Nanobody mutations against a BamD-like protein

The target was a bacterial outer membrane lipoprotein BamD-like domain-containing protein: MFQNHIMISALVAFAVITDSVTSQNRIEAAESELVAAKQGYLDAIKNKSDLEAAAFKYAEVVMTSPVLAPMEKYPLALALYRQTLAINPDHKQAKDQSQLIIDIYAGLGKEPTDFDLSKIK

The starting nanobody binder, numbered sequentially rather than by an antibody scheme: EVQLQASGGGLVQAGGSLRLSCAASGRSFRYRPVAWFRQAPGKEREFVTAIGWSGKRTSYTDSVKGRFTISRDNAKNTVYLEMNSLKPEDTAVYYCATILLQSFSEDADEDDVDYWGQGTQVTVSS

The predicted pose of the binder on its target:
Amino acid sequence: MFQNHIMISALVAFAVITDSVTSQNRIEAAESELVAAKQGYLDAIKNKSDLEAAAFKYAEVVMTSPVLAPMEKYPLALALYRQTLAINPDHKQAKDQSQLIIDIYAGLGKEPTDFDLSKIK
Amino acid sequence: EVQLQASGGGLVQAGGSLRLSCAASGRSFRYRPVAWFRQAPGKEREFVTAIGWSGKRTSYTDSVKGRFTISRDNAKNTVYLEMNSLKPEDTAVYYCATILLQSFSEDADEDDVDYWGQGTQVTVSS
Repeated sequence: MFQNHIMISALVAFAVITDSVTSQNRIEAAESELVAAKQGYLDAIKNKSDLEAAAFKYAEVVMTSPVLAPMEKYPLALALYRQTLAINPDHKQAKDQSQLIIDIYAGLGKEPTDFDLSKIK
Repeated sequence: EVQLQASGGGLVQAGGSLRLSCAASGRSFRYRPVAWFRQAPGKEREFVTAIGWSGKRTSYTDSVKGRFTISRDNAKNTVYLEMNSLKPEDTAVYYCATILLQSFSEDADEDDVDYWGQGTQVTVSS
């Protein structure tokens, strides 16, 4: 009884410390992915090539990032998926992900928030 | 919501050092880059330095490179600005601010700011 109490407390403390270290490593990795995907997108805009793939990739990195809250990521991701679809209307994954985001907003009784892609820099 | 509090300002002689802190609460600080801006008397507010989510990516305006160091401690939800070799030209009110998601680059301006903190006065005497 007494020994189990001590072990439980130690396990909780260890889990908190381990989680903090993992969180910092995850933040660094997420930052690197976001920076790289954004740069790939900006390069595609500048070079006027591969924009469909770059917009889709950036949207996917945004959607999966642990450093972005859902309501922060959805406007940007939706705008990028829509840009992907403007170039390739048959892009299945962009279509599916756009609809997923729209459905989430509808479930909240909200319209999707607009995002101005021209502000990406 | 986010509350940002800049502190650590004061009076210092030219060549001296100061360390500013920007403490934040709420979810927005964790998920956003932070920048320092300054406003000298009679001048427009200007960008000084910025730091990304992890602390690994930083940028500095040319006039402070090599003298100022920005850092962050995500466990404490705090950003620091270490200012060395201070000059009278560094005299200003210093503000910390969070940067909008679409502008998470290290090259921010006032249009990229989401939330402004309260300023802290830095005065460098000759």

All structures and outcomes here were computed, not measured.

The first mutant was F104V/D112S, in the binder's CDR3. F104 had only grazed target K38, while D112 formed a salt bridge with target K121. With these mutations, predicted affinity fell. The binder took a different pose, with V104 brushing target D116 and S112 making no steady contact. Losing the charge pair may have contributed. The starting design remained the baseline.

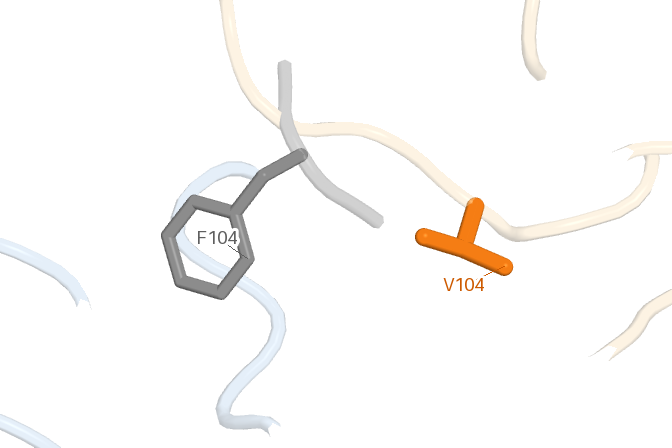
F104V, with the old binder laid onto the new pose (old side chain gray, new orange; target residues are blue in close-ups, but none is near enough here). Only one of the repeated predictions is pictured each time, with dashes for its possible hydrogen bonds; the text follows the consensus of the predictions, so the two can differ.

Y31T/S105R changed CDR1's Y31, which rested on target V67, and CDR3's S105, which skimmed target K121. Given this pair, the model expected improved binding, and it became the baseline. T31 lightly touched target I27 and V67, and R105 lay against K121 despite their like charges. Binder R32 lost its salt bridge to target E72, but binder R30 gained hydrogen bonds to the backbone of target P66 and L68. The smaller threonine perhaps let CDR1 settle against that loop.

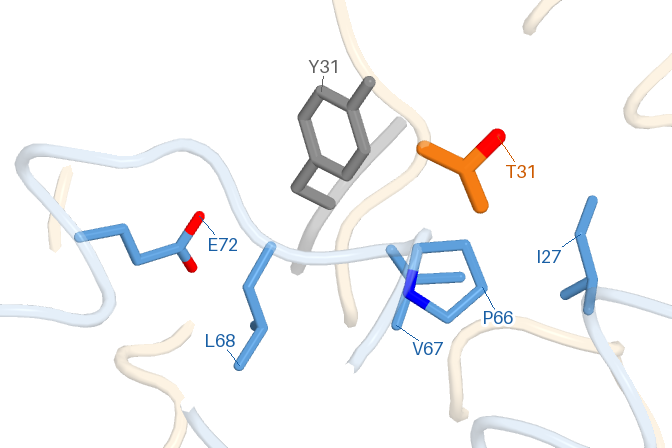
Y31T with target I27, P66, V67, L68 and E72.

Next came W53F/Q102F. In CDR2, W53 sat against target E31, L34 and V67; in CDR3, Q102 lay on target F115 and I120 and bonded backbone to backbone with K121. Introducing both brought a large decline in predicted binding. F53 kept those partners and added target I27, while F102 rested on target L76 and F115. The loss of the K121 bond and of binder R30's loop contacts may have outweighed the new packing.

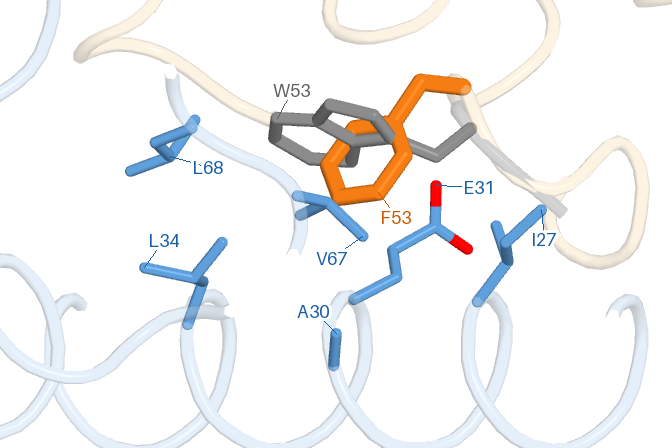
W53F with target I27, E31, L34 and V67.

R30K/S54F/L101I touched all three binder loops. R30 held the target's P66 and L68 backbone, S54 hydrogen-bonded to target Q24 and E31, and L101 packed against target L34, L68 and L76. The predicted outcome was a steep decline. No reliable pose emerged, so contacts could not explain it, though phenylalanine plausibly crowded serine's snug site.

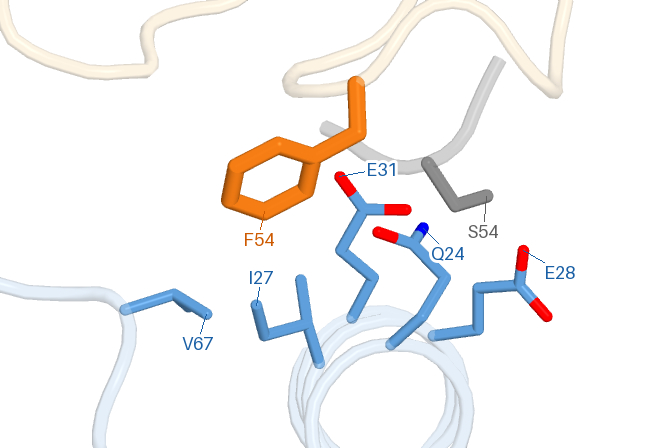
S54F with target Q24, I27, E28 and E31.

L101Q/S103N replaced that same binder leucine and a serine that grazed target K119. With these mutations, modelled affinity dropped. Q101 hydrogen-bonded to target E72 and still met L68, but left L34 and L76; N103 only brushed target K38 and K119. Binder Q102 and D112 lost their bonds to target K121. A polar amide probably suited the hydrophobic patch less well than leucine.

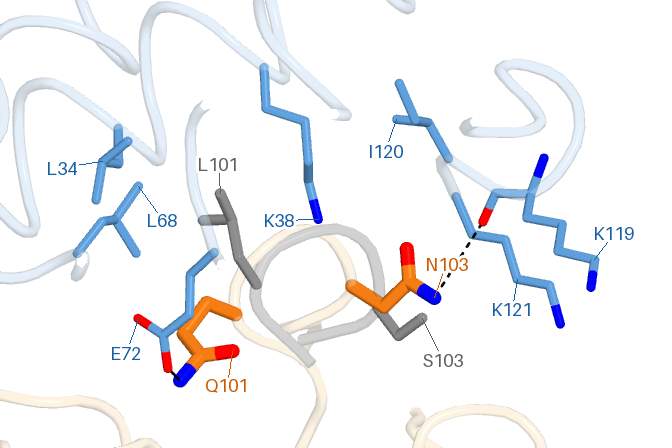
L101Q/S103N with target L34, K38, L68, E72 and K119.

L101Q/F104L/R105H again changed the leucine, along with F104, whose backbone bonded to target K38, and R105, which lay on target K121. Given these mutations, the model expected diminished binding. All three new residues made only glancing contact, and binder Q102 and D112 again let go of K121. Glutamine at 101 was the common suspect, although it was never tried alone.

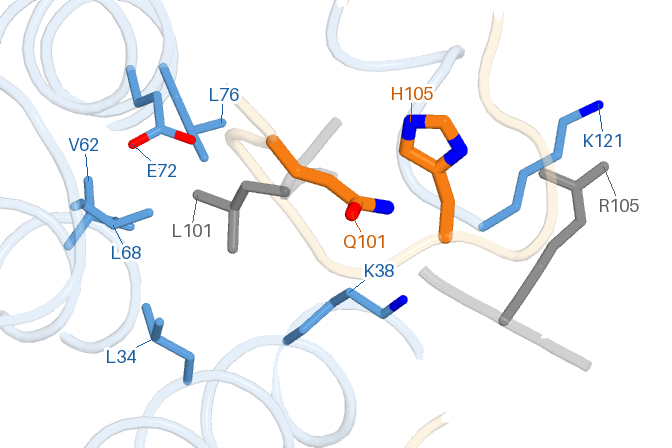
L101Q and R105H with target L34, K38, L68, E72, L76 and K121.

T31D/F104G/R105Q altered T31, lightly touching target I27 and V67, plus the same binder contacts to target K38 and K121. Introducing them produced a large decline in predicted binding. The model could not place the binder with confidence. A charge beside hydrophobic residues, or a CDR3 loosened by glycine, might have been responsible.

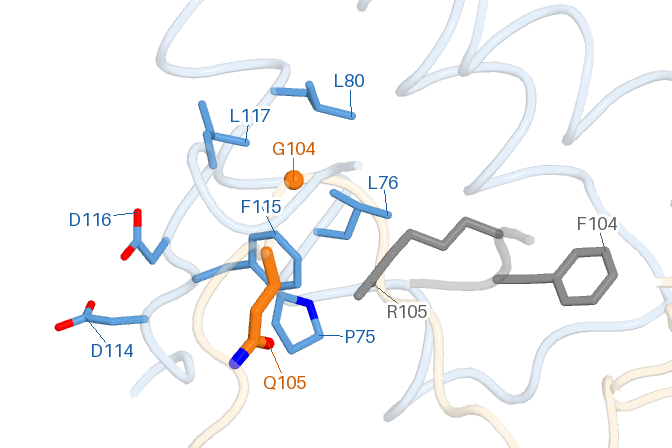
R105Q and F104G laid onto the baseline pose, with target L76, F115 and D116.

T31Y/R105D/E106G restored the binder's tyrosine, reversed the charge beside target K121 and removed a glutamate that had no steady partner. The outcome for predicted binding was a sharp decline. Y31 leaned on target I27, D105 formed a salt bridge with target K38, and G106 stayed unengaged. Binder R32 regained target E72, but R30 lost the target loop, consistent with tyrosine at 31 hindering that contact. New salt bridges did not guarantee a gain.

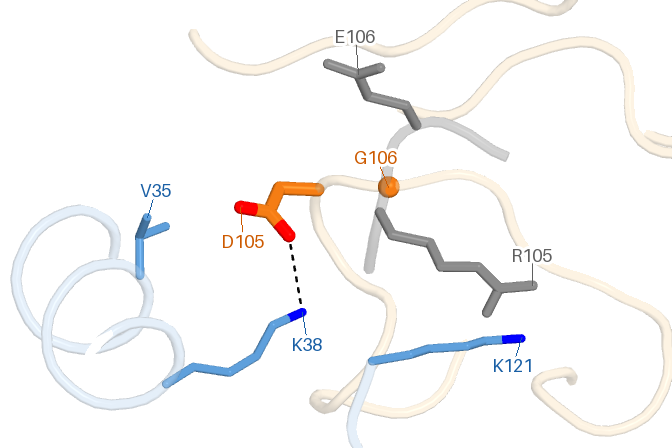
R105D and E106G with target V35, K38 and K121.

In G52D/R57K/L101Q, the binder's G52 had skimmed target E31, R57 had lain along target E31 and V35, and L101 had covered the target's leucine patch. With this set, predicted affinity fell steeply. There was no dependable pose to inspect, but aspartate could have brought both bulk and repulsion next to E31.

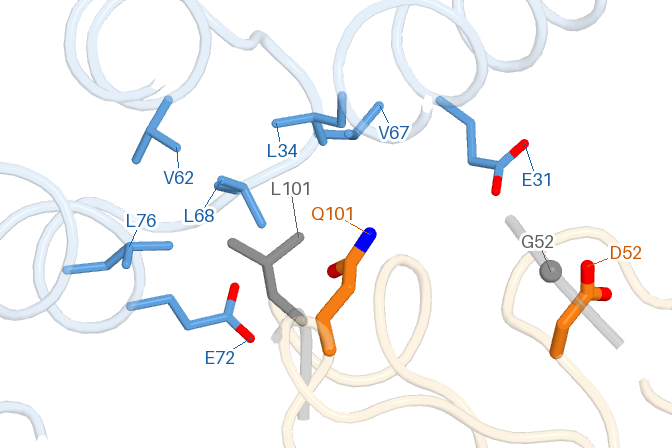
L101Q and G52D with target E31, L34, L68 and L76.

S54G/R105M/D112R removed the serine hydroxyl bonded to target E31 and both charged side chains, R105 and D112, that met target K121. Given these mutations, the model expected greatly diminished binding. G54 kept its backbone bonds but lost the side-chain bond and the packing on target I27 and E28. M105 had no lasting partner. R112 bonded to the target's K119 backbone but set a positive charge beside K121, probably a poor trade for a salt bridge.

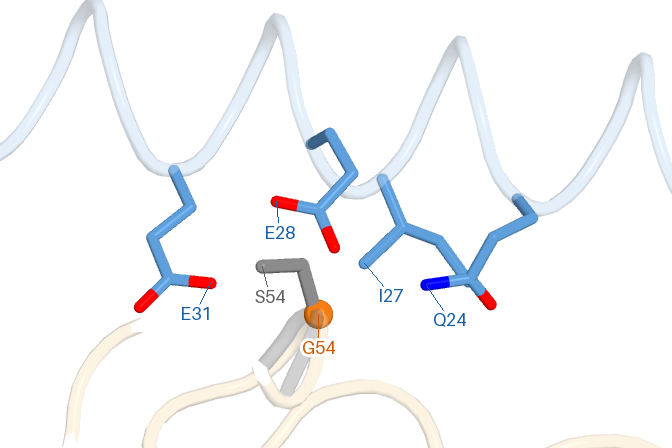
S54G with target Q24, I27, E28 and E31.

S54Y/R105Y put tyrosines in place of the binder serine at target Q24 and E31 and the arginine at target K121. Introducing them gave a large decline in predicted binding. No trustworthy pose resulted. As with phenylalanine, a ring may have been too big for position 54.

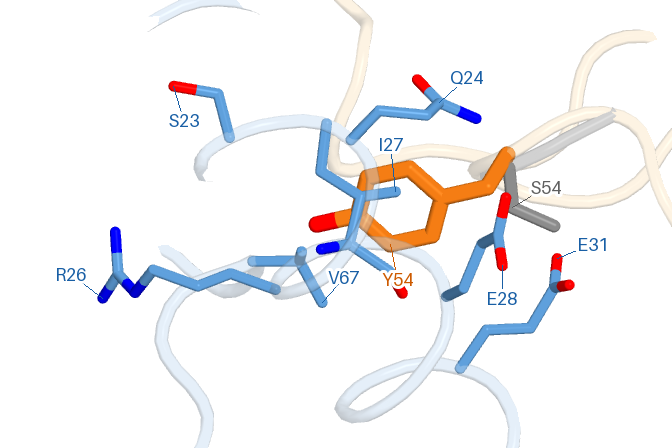
S54Y laid onto the baseline pose, with target Q24, I27, E28 and E31.

R30I/W53E/Q102W changed the binder's contacts with the target loop at P66 and L68, the patch around L34 and V67, and the F115 and I120 region. The predicted outcome was a major decline. I30 and W102 found no steady partners. E53 kept its backbone bond to target E31, but likely suffered from placing acid beside acid while giving up aromatic packing.

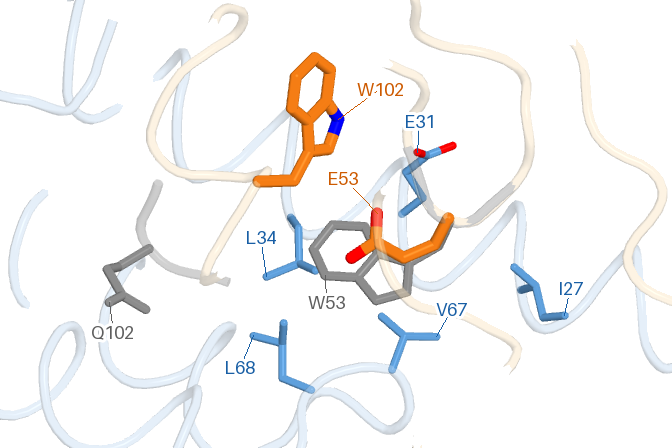
Q102W and W53E, with the old binder laid onto the new pose, near target I27, E31, L34, V67 and L68.

W53F/Q102F/S103T revisited the tryptophan on target L34 and V67 and the glutamine on target F115 and I120, and also changed S103, which grazed target K119. With these mutations, predicted affinity rose greatly, making this the baseline. The pose shifted: F53 added target I27, F102 moved onto target L68, E72 and L76, and T103 packed against target L34 and V35 while hydrogen-bonding to K38. Binder R30 left the target loop, but T31 and R32 engaged target E72. Only S103T separated this mutant from W53F/Q102F, so it was decisive in that background. Threonine's methyl and hydroxyl probably suited a spot that was both hydrophobic and polar.

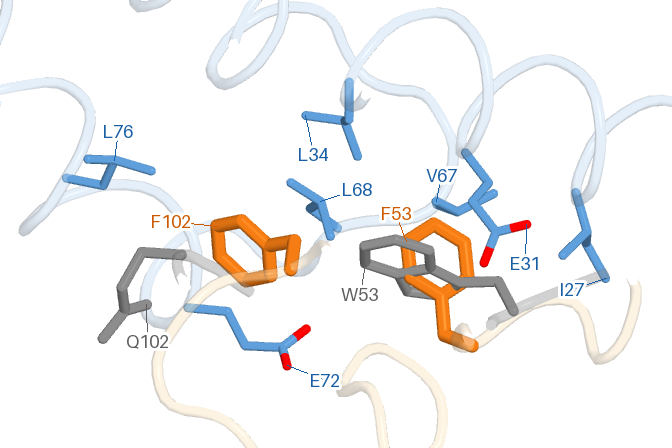
W53F and Q102F with target I27, E31, L34, V67, L68, E72 and L76.

F102R/T103I replaced the binder's ring on target L68 and L76 and its threonine bonded to target K38. Given this pair, the model expected much weaker binding. It found no convincing pose. Arginine presumably fitted the leucines poorly, and isoleucine had no hydroxyl to offer K38.

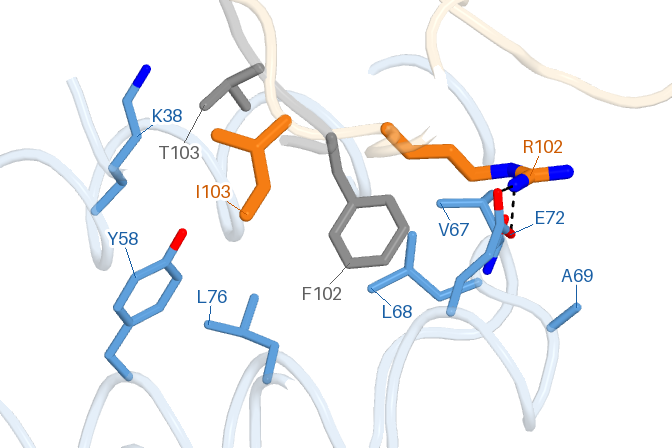
F102R and T103I with target K38, L68, E72 and L76.

G52Y/R57N changed the binder glycine skimming target E31 and the arginine that lay on target E31 and V35 and bonded to S32. Introducing them caused a large decline in predicted binding. Both new residues packed on E31, with N57 also hydrogen-bonding to it, but the pose shifted. Binder T31 lost target L68 and E72, and F53 lost target I27. Bulk at 52 may have displaced the binder.

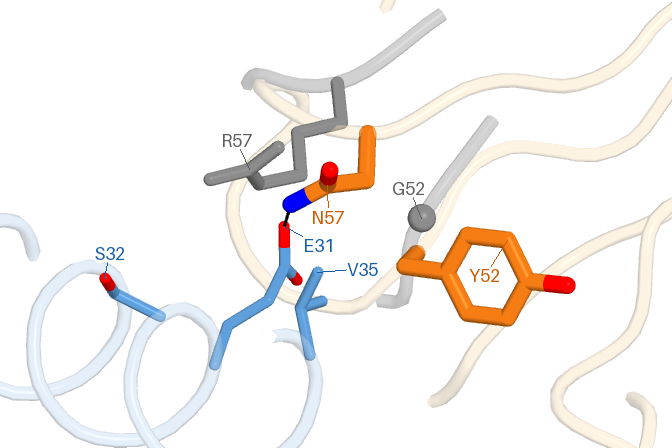
R57N and G52Y with target E31, S32 and V35.

The best design overall was therefore Y31T/W53F/Q102F/S103T/S105R, predicted to bind far better than the start through a confidently modelled interface: EVQLQASGGGLVQAGGSLRLSCAASGRSFRTRPVAWFRQAPGKEREFVTAIGFSGKRTSYTDSVKGRFTISRDNAKNTVYLEMNSLKPEDTAVYYCATILLFTFREDADEDDVDYWGQGTQVTVSS

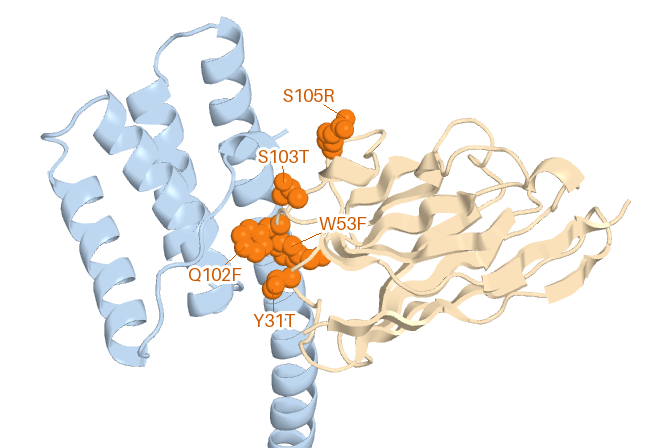
The final complex, with the target pale blue, the binder pale orange and mutated side chains as orange spheres.

The predictions favored hydrophobic binder side chains on the target's nonpolar patches: F53 on I27, L34 and V67, F102 on L68 and L76, and L100 and L101 on F115. The two phenylalanines paid off only alongside threonine at 103, which joined packing on target L34 and V35 to a hydrogen bond with K38.

Around these, the model favored small residues at binder 52 and 54, with serine bonding to target Q24 and E31, and a long R57 along that helix. Binder T31 and R32 supplied a hydrogen bond and a salt bridge to target E72, while the acidic D109 and D111 paired with target K121, and D111 also with K119. The contacts did not explain whether R105 helped.

The predictions disfavored mutants carrying bulk at binder 52 or 54, acids near target E31, glutamine at 101, arginine at 102 or no acid at 112. These mutations all came with others, so each warning remained an inference.